# Tuning an antibody Fv against an ATP synthase subunit domain

The target is an ATP synthase F1 complex delta/epsilon subunit N-terminal domain-containing protein from unclassified Candidatus Saccharibacteria.

Target sequence: MDESETLLSVKIFSPREVYFDGKAQSISAKNDTGQFDILPLHHSFITLLSAGTVSVVQNKGKPKHVEIKKGLLRVKNNQAIVFLDV

Starting Fv, numbered sequentially along each chain: VH: QVQLQESGPGLVKPSETLSLTCTVSGGSISSIRYKWGWIRQPPGKGLEWIGSIYYSGAASYNPSLKSRVTISVDTSKNQFSLKMNSMTAADTAVYYCAREDYYRLDDSGMYGLTGPLYWGQGTLVTVSS VL: QSALTQPPSVSGAPGQRVAISCTGSSANSIKGNPVHWYQQLPRTAPKLLIYGNSKRPSGVPDRFSGSQSGTSASLVITGLQPEDEADYFCQSYFGINRYAVFGTGTKVTVL

A model of the two together, with the target as the first chain:
Amino acid sequence: MDESETLLSVKIFSPREVYFDGKAQSISAKNDTGQFDILPLHHSFITLLSAGTVSVVQNKGKPKHVEIKKGLLRVKNNQAIVFLDV
Amino acid sequence: QVQLQESGPGLVKPSETLSLTCTVSGGSISSIRYKWGWIRQPPGKGLEWIGSIYYSGAASYNPSLKSRVTISVDTSKNQFSLKMNSMTAADTAVYYCAREDYYRLDDSGMYGLTGPLYWGQGTLVTVSS
Amino acid sequence: QSALTQPPSVSGAPGQRVAISCTGSSANSIKGNPVHWYQQLPRTAPKLLIYGNSKRPSGVPDRFSGSQSGTSASLVITGLQPEDEADYFCQSYFGINRYAVFGTGTKVTVL
């Protein structure tokens, strides 16, 4: 019950397309220091993303994967927004 | 403190399915902060990760075993389970269940997984006619 | 299948320093992937000894230390004691699904 109320809101998009918009347990990505995860109730955070896969672990169903060349991840107010093609 | 205990048969015939259960006590299985995993070790040999699962049902598996392995969770019983089909003598091993935790990578707020942190005591499974 | 490579054994006298290396393959480089270390005493479950390359869980003595330099990781035991005789495994996560891969294992012998 409480876990579903604390899920991360995730949106992944480019200027022309929305690749994901929904709730998640976590989002995984890669930056210049390596692979990392963002969990719910995270402090504000911004990083450039390296080429690879952005993975979204949902509360239900299989993880969603988005292949990227580069992007920007911003985490604020329990929202993770990934801007692609920046 | 969380404790994990494996249960299941110690002897499995060739070609049959292994079924093991891990009972979690001293803490809840229902947390987005943990993965619940299975690892095995043939006698005198190294450790091989089998797979792990979030309590939501999202699972990852060792690619070399994926075709015959299923991990599942029963949150009402605070348990998770392993099924492995088509057992052979090469699958004789001690089977461990474990919890994988997240930790902060640094002051940035990014997280990583610790690897299996809390382990059960292990249960020997022998595959023999 | 593509285990991380460790030396099969290392040895030292009490009080000495030993080091255990852990390297990936070209297909499974550990660069950018934190390395974890486990101690396994005879007939017991492995115990997490080092995580995130160099962090010690509560209760692990500071004579155990870890590091990673690029594509290689190392576990160092200083002030070697008889109870340190055990098998040691490294482990890291790989791929988008975070597959855990253990090293081949190193037996530490105290002379």

All structures and binding effects described here are computed, and none is measured.

## 1. VH S56T and VL N97F

With the starting design as the baseline, VH S56T with VL N97F lowers predicted affinity. In CDR-H2, threonine keeps serine's hydrogen bond to target Q25 and its contact with N59, and adds packing against Q25. In CDR-L3, phenylalanine rests on target P63 and H65, where asparagine only grazes H65. Elsewhere, VH I32 leaves target Q25 and VH Y111 stops packing on D37, which may outweigh the local gains.

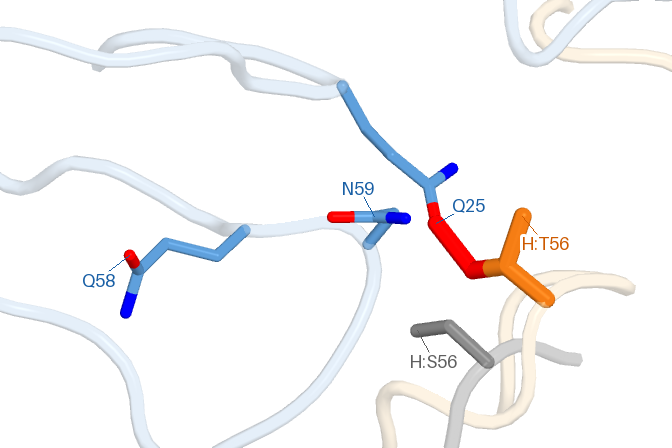
VH S56T beside target Q25, Q58 and N59, with the old side chain gray, the new one orange and target residues blue. Each close-up shows one of several predicted models, with close polar atoms joined by dashes; only those that persist from model to model count as bonds in the text.

## 2. VH S31N and VL R98T

The VH S31N, VL R98T form of the binder is predicted to grip the target less tightly than the starting design. VL R98, in CDR-L3, lies against target Q35, hydrogen-bonds to the F36 backbone and forms a salt bridge with D37. Short, neutral threonine keeps none of this, which is the likelier cause of the loss. The CDR-H1 replacement gives up only a faint touch on target E3.

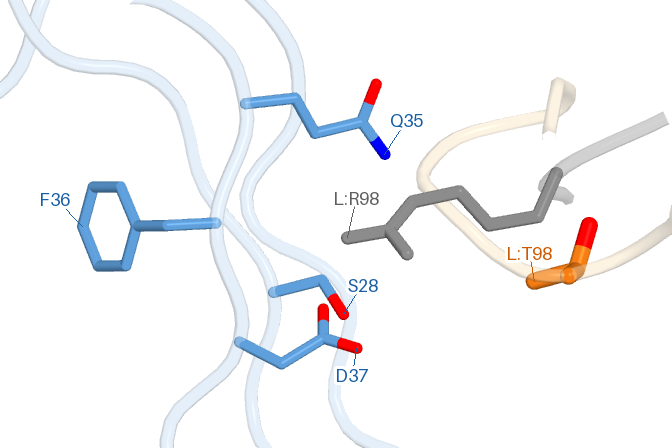
VL R98T with target S28, Q35, F36 and D37.

## 3. VL G32N and VL R98Q

Against the starting design, VL G32N with VL R98Q likely loses on binding. Glutamine hydrogen-bonds to target D37 but lacks arginine's charge and its contacts with Q35 and F36. In CDR-L1, G32 pairs backbone to backbone with target Q35, whereas asparagine merely brushes D32 through Q35. Both replacements loosen the hold on the same strand, so either could be responsible.

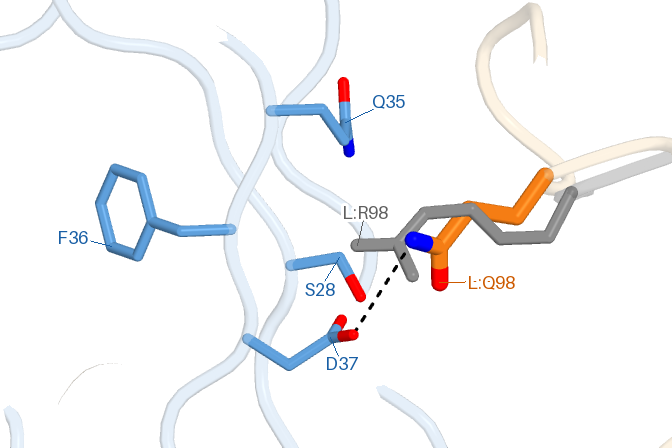
VL R98Q near target S28, Q35, F36 and D37.

## 4. VH S31E and VH G109S

Should VH S31E and VH G109S be adopted, the target is expected to be held more weakly. In CDR-H3, serine preserves glycine's backbone hydrogen bond to target H42 and adds packing on F45. Glutamate at VH 31, however, sits close to target E3, and repulsion between these negative charges is a plausible cost. The starting design stays.

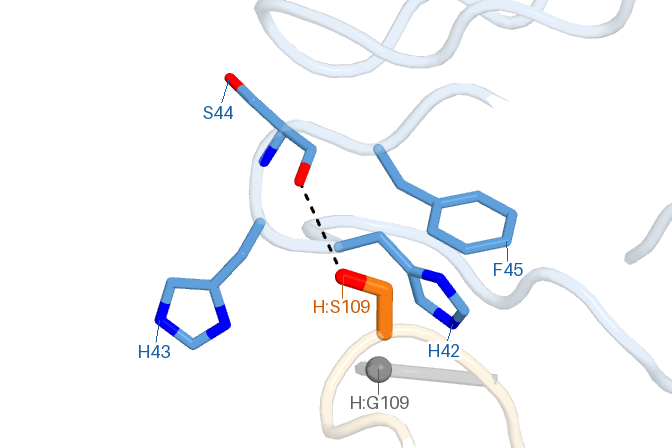
VH G109S with target H42, H43, S44 and F45.

## 5. VL F94N and VL N97G

With the starting design as the baseline, VL F94N with VL N97G raises predicted affinity. Neither new CDR-L3 residue holds the target steadily, and the old pair offers only N97's slight touch on target H65. The gains appear in CDR-H3, where VH Y102 hydrogen-bonds to target D37 and the VH M110 backbone to H42. The effect may be indirect, perhaps through the way the loops settle. This mutant becomes the best design so far.

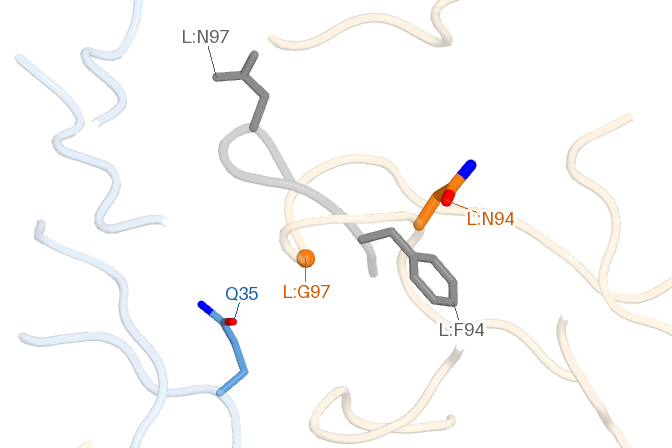
VL N97G and F94N near target Q35, with the old binder laid onto the new pose.

## 6. VH R33F and VL G95S

The VH R33F, VL G95S form is predicted to grip the target more tightly than the best design so far. Arginine in CDR-H1 lies against target L39, while phenylalanine covers both L39 and L41. An uncharged ring probably suits these leucines better. VL S95 lightly touches target K30 and T53, and VH Y54 gains a hydrogen bond to S26, although VH M110 loses its bond to H42. Both replacements are carried forward.

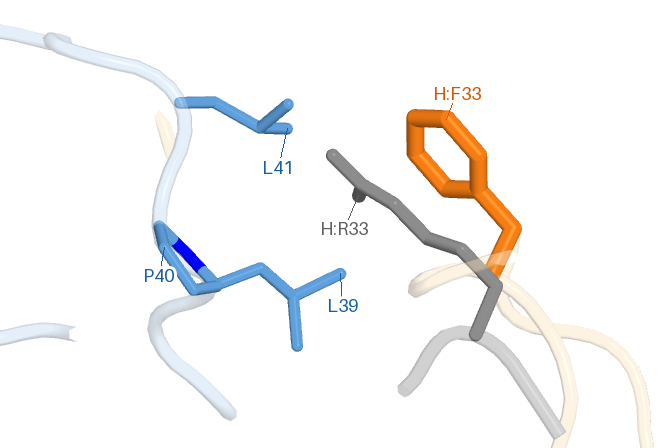
VH R33F against target L39, P40 and L41.

## 7. VH F33Y and VH A58Y

Against the best design so far, VH F33Y with VH A58Y likely loses on binding. Tyrosine at VH 33 keeps target L39 but lets go of L41. In CDR-H2, A58 barely reaches target V57, Q58 and N59, whereas tyrosine packs against V57 and P63. That added surface comes with the loss of the bond between VH Y54 and target S26.

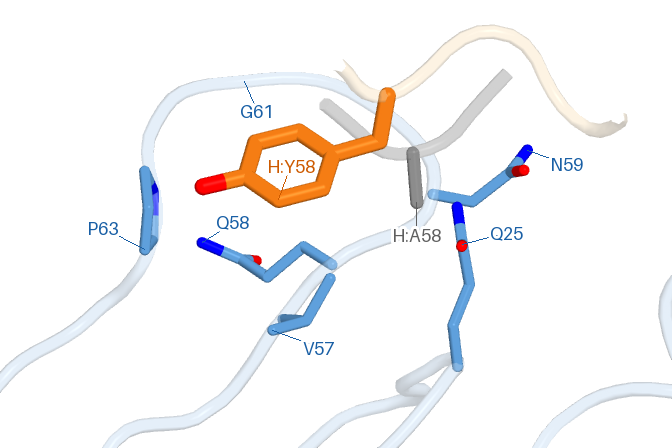
VH A58Y with target Q25, V57, Q58, N59, G61 and P63.

## 8. VH A58Y and VL A100S

Should VH A58Y and VL A100S be adopted, the target is expected to be held more weakly. VL 100 makes no lasting target contact as either residue. VH Y58 again reaches target V57 and P63, and VH Y54 again loses S26. The repetition suggests that a large side chain here disturbs the seating of CDR-H2.

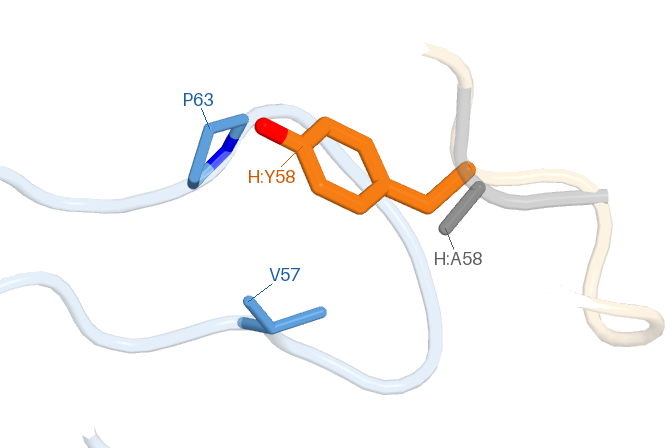
VH A58Y near target V57 and P63, with the old binder laid onto the new pose.

## 9. VH Y111V and VL R98D

With the best design so far as the baseline, VH Y111V with VL R98D sharply lowers predicted affinity. The mutant has no reliably modelled pose, so only the old contacts can guide us. VH Y111, in CDR-H3, pairs its backbone with target D37 and packs on L39 and L41. VL R98 now rests on target S28 and Q35, without its earlier salt bridge. Valine may be too small to cover the leucines, and aspartate may repel D37.

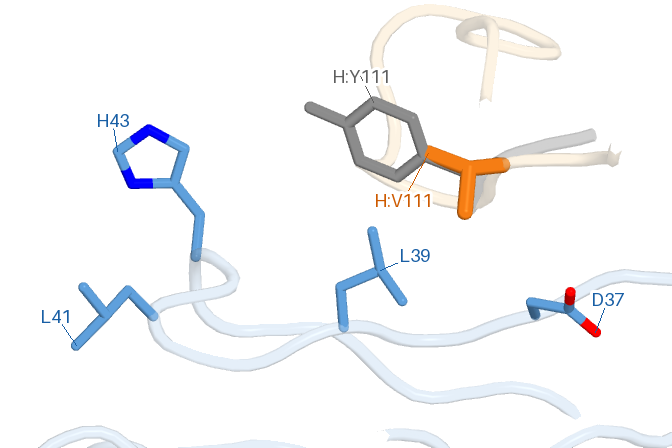
VH Y111V with target D37, L39, L41 and H43.

## 10. VH S56T and VL G97L

The VH S56T, VL G97L form is predicted to grip the target more tightly than the best design so far. Threonine keeps the hydrogen bond to target Q25 and adds one to N59. Leucine packs against target H65, which glycine scarcely meets. The gain comes even though framework residue VH K66 nears the like-charged target K62.

S56T also appears in mutant 1, which fares worse, so the partner at VL 97 or the surrounding sequence seems to matter. Both replacements join the best design so far.

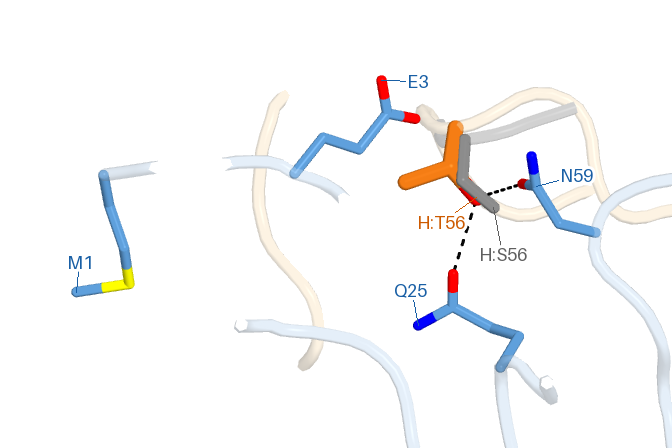
VH S56T with target M1, E3, Q25 and N59.

## 11. VH F33Y and VH D101E

Against the best design so far, VH F33Y with VH D101E likely loses on binding. VH 101, in CDR-H3, has no steady contact before or after. Tyrosine at VH 33 keeps target L39 but trades L41 for H42, and VH I32 and Y111 also leave L41. The added hydroxyl may fit this nonpolar patch poorly. The VL S95 backbone also loses a hydrogen bond to target T53.

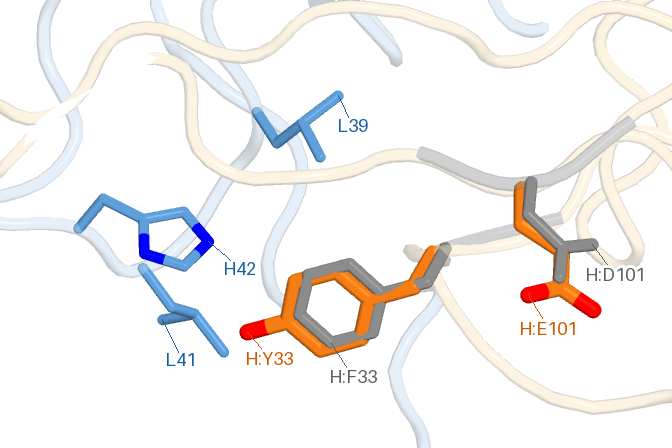
VH F33Y and D101E with target L39, L41 and H42.

## 12. VH A58Y and VH E100S

Should VH A58Y and VH E100S be adopted, the target is expected to be held far more weakly. VH A58 now sits against target Q25 and N59. Tyrosine exchanges these for V57 and P63, while VH Y54 loses both S26 and V57. VH 100 makes no steady target contact in either form, so any cost there is presumably indirect, perhaps in supporting CDR-H3.

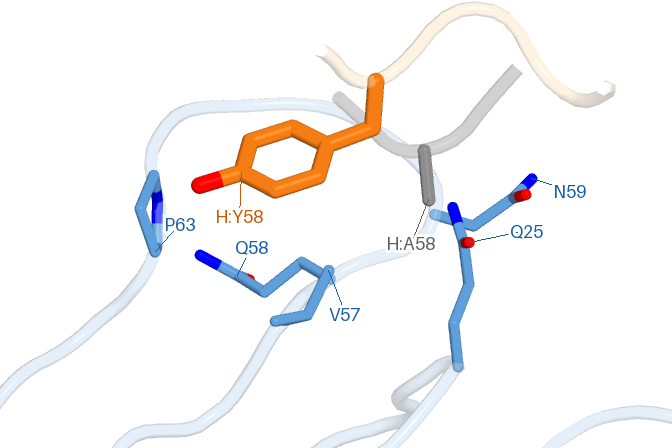
VH A58Y among target Q25, V57, Q58, N59 and P63.

## 13. VH A58Y and VL Y99D

With the best design so far as the baseline, VH A58Y with VL Y99D greatly lowers predicted affinity. VH Y58 again takes up target V57 and P63, and neither residue at VL 99 engages the target. The binder shifts its pose: VH I32 and F33 leave target L41, and VH Y54 loses S26. VL R98 regains its salt bridge with target D37, which evidently does not compensate.

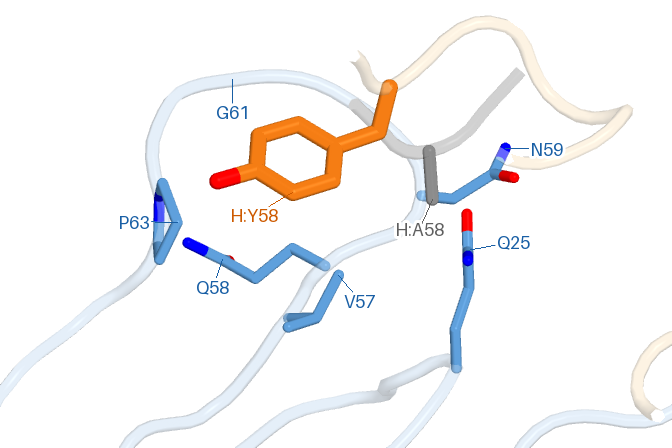
VH A58Y beside target Q25, V57, Q58, N59, G61 and P63.

## 14. VH Y54F and VH L113F

The VH Y54F, VH L113F form is predicted to grip the target less tightly than the best design so far. Without its hydroxyl, VH 54 loses the bond to target S26, keeps Q25 and moves from V57 to L39. In CDR-H3, F113 packs on target D37 and L39, where leucine only skims D37. VH Y102 switches to the D37 backbone, and VH I32 and F33 lose L41. The missing hydroxyl and crowding around L39 are both plausible causes.

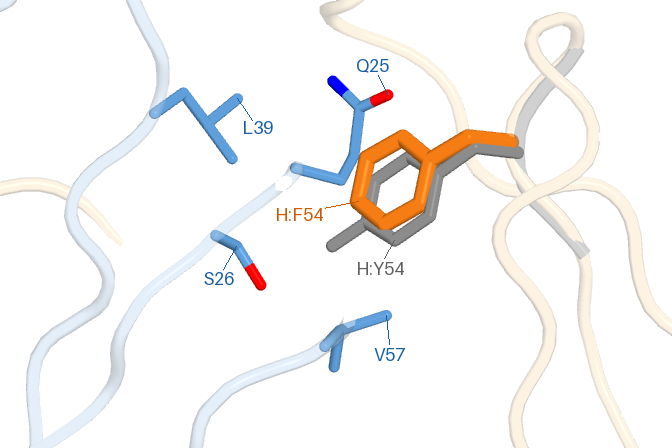
VH Y54F with target Q25, S26, L39 and V57.

## 15. VH F33Y and VH A58Y

Against the best design so far, VH F33Y with VH A58Y likely loses on binding by a wide margin. This is the pair from mutant 7 on a newer background. VH Y33 again lets go of target L41, Y58 reaches V57 and P63, and Y54 loses S26. The steeper drop may reflect the packing on target Q25 and N59 that A58 now has to give up.

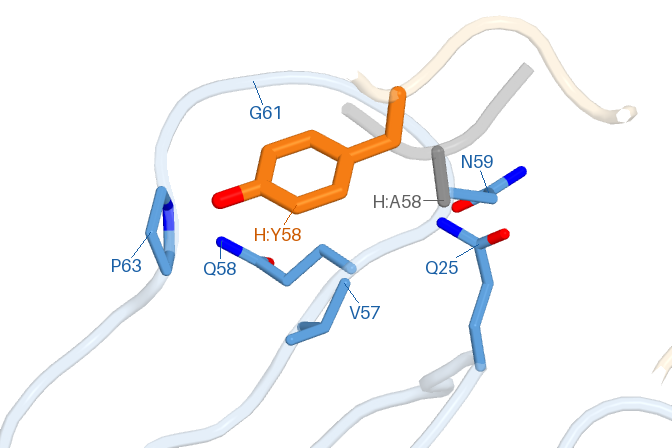
VH A58Y near target Q25, V57, Q58, N59, G61 and P63.

## 16. VH G109S and VL P34L

Should VH G109S and VL P34L be adopted, the target is expected to be held about equally tightly. VH G109 makes only glancing contacts here, while serine hydrogen-bonds to target H43 and packs on H43 and F45. In CDR-L1, leucine gives up proline's slight touch on target Q35, and VH A58 loses Q25. Gains and losses may cancel, and neither replacement is kept. The tie fits S31E being the costlier change in mutant 4.

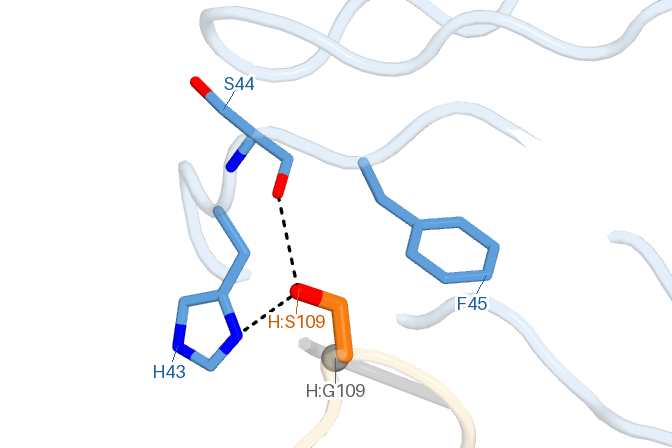
VH G109S with target H43, S44 and F45.

## 17. VH A58R and VL G32S

With the best design so far as the baseline, VH A58R with VL G32S greatly lowers predicted affinity. VL S32 preserves the backbone pairing with target Q35 and adds contact with K30. VH R58 keeps target Q25, leaves N59, reaches P63 and hydrogen-bonds to the G61 backbone. Yet VH Y54 loses S26 and V57. Since tyrosine at VH 58 also breaks the S26 bond, bulk is the likely common problem.

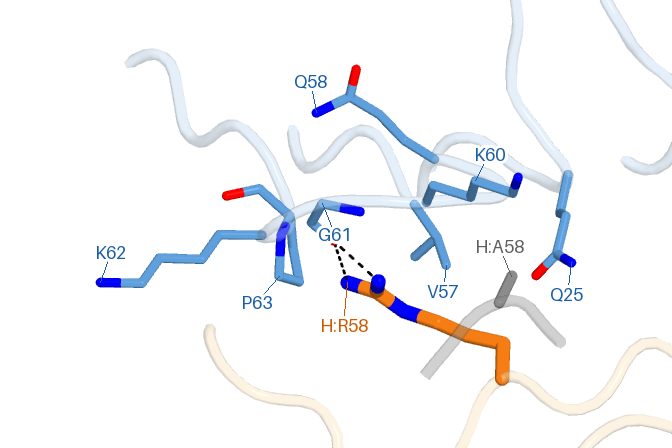
VH A58R with target Q25, V57, Q58, K60, G61, K62 and P63.

## 18. VH S60L and VH L105E

The VH S60L, VH L105E form is predicted to grip the target far less tightly than the best design so far. In CDR-H2, leucine turns serine's light touch on target P63 into packing. In CDR-H3, L105 lies against target F36, but glutamate finds no steady partner. Trading that hydrophobic contact for a charge is probably the main cost. VH I32 also loses target L41.

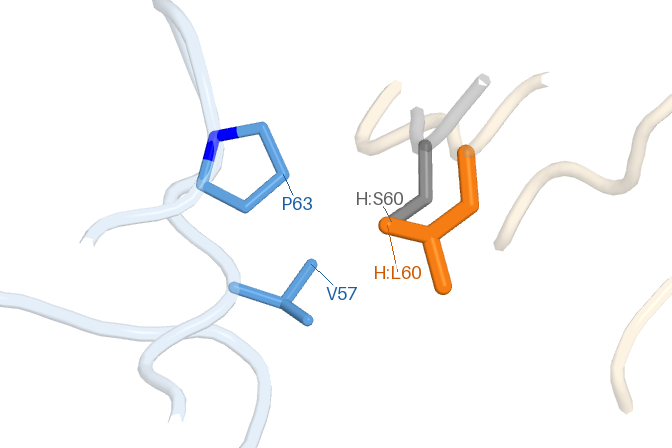
VH S60L near target V57 and P63.

## The best design overall

Mutant 10 is the best design, with a confidently modelled interface and much stronger predicted binding than the start. It carries VH R33F and S56T, and VL F94N, G95S and N97L.

Final sequences: VH: QVQLQESGPGLVKPSETLSLTCTVSGGSISSIFYKWGWIRQPPGKGLEWIGSIYYTGAASYNPSLKSRVTISVDTSKNQFSLKMNSMTAADTAVYYCAREDYYRLDDSGMYGLTGPLYWGQGTLVTVSS VL: QSALTQPPSVSGAPGQRVAISCTGSSANSIKGNPVHWYQQLPRTAPKLLIYGNSKRPSGVPDRFSGSQSGTSASLVITGLQPEDEADYFCQSYNSILRYAVFGTGTKVTVL

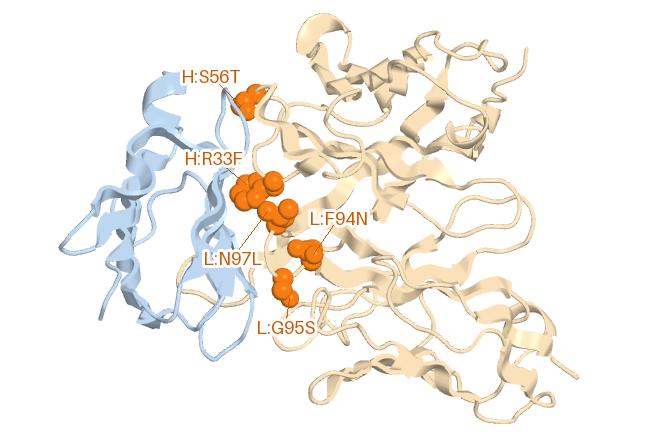
The whole final complex, with the target pale blue, the binder pale orange and side chains that differ from the start as orange spheres.

## What this target wants from a binder

Every mutant pairs two replacements, so preferences at single positions are inferences.

The predictions favor nonpolar cover on two target patches. Target L39, P40 and L41 are served by VH I32, F33 and Y111, with phenylalanine preferred to arginine or tyrosine at VH 33. Target F36 and F45 are covered by VH L105, S108 and M110, and VH 105 appears to need a hydrophobic side chain.

Along the target strand from Q35 to D37, they favor keeping the backbone pairing of VL G32 and VH Y111, the hydrogen bond from VH Y102, and arginine at VL 98. That arginine packs on Q35 in the final design, so its value need not depend on a salt bridge.

In CDR-H2, the favored arrangement is tyrosine at VH 54 bonding to target S26, threonine at VH 56 bonding to Q25 and N59, and a small alanine at VH 58. In CDR-L3, the VL S95 and I96 backbones bond to target T53, and leucine at VL 97 rests on H65.

The predictions disfavor bulk at VH 58, acidic side chains at VH 31, VH 105 and VL 98, and new contacts that come at the expense of target L41 or S26.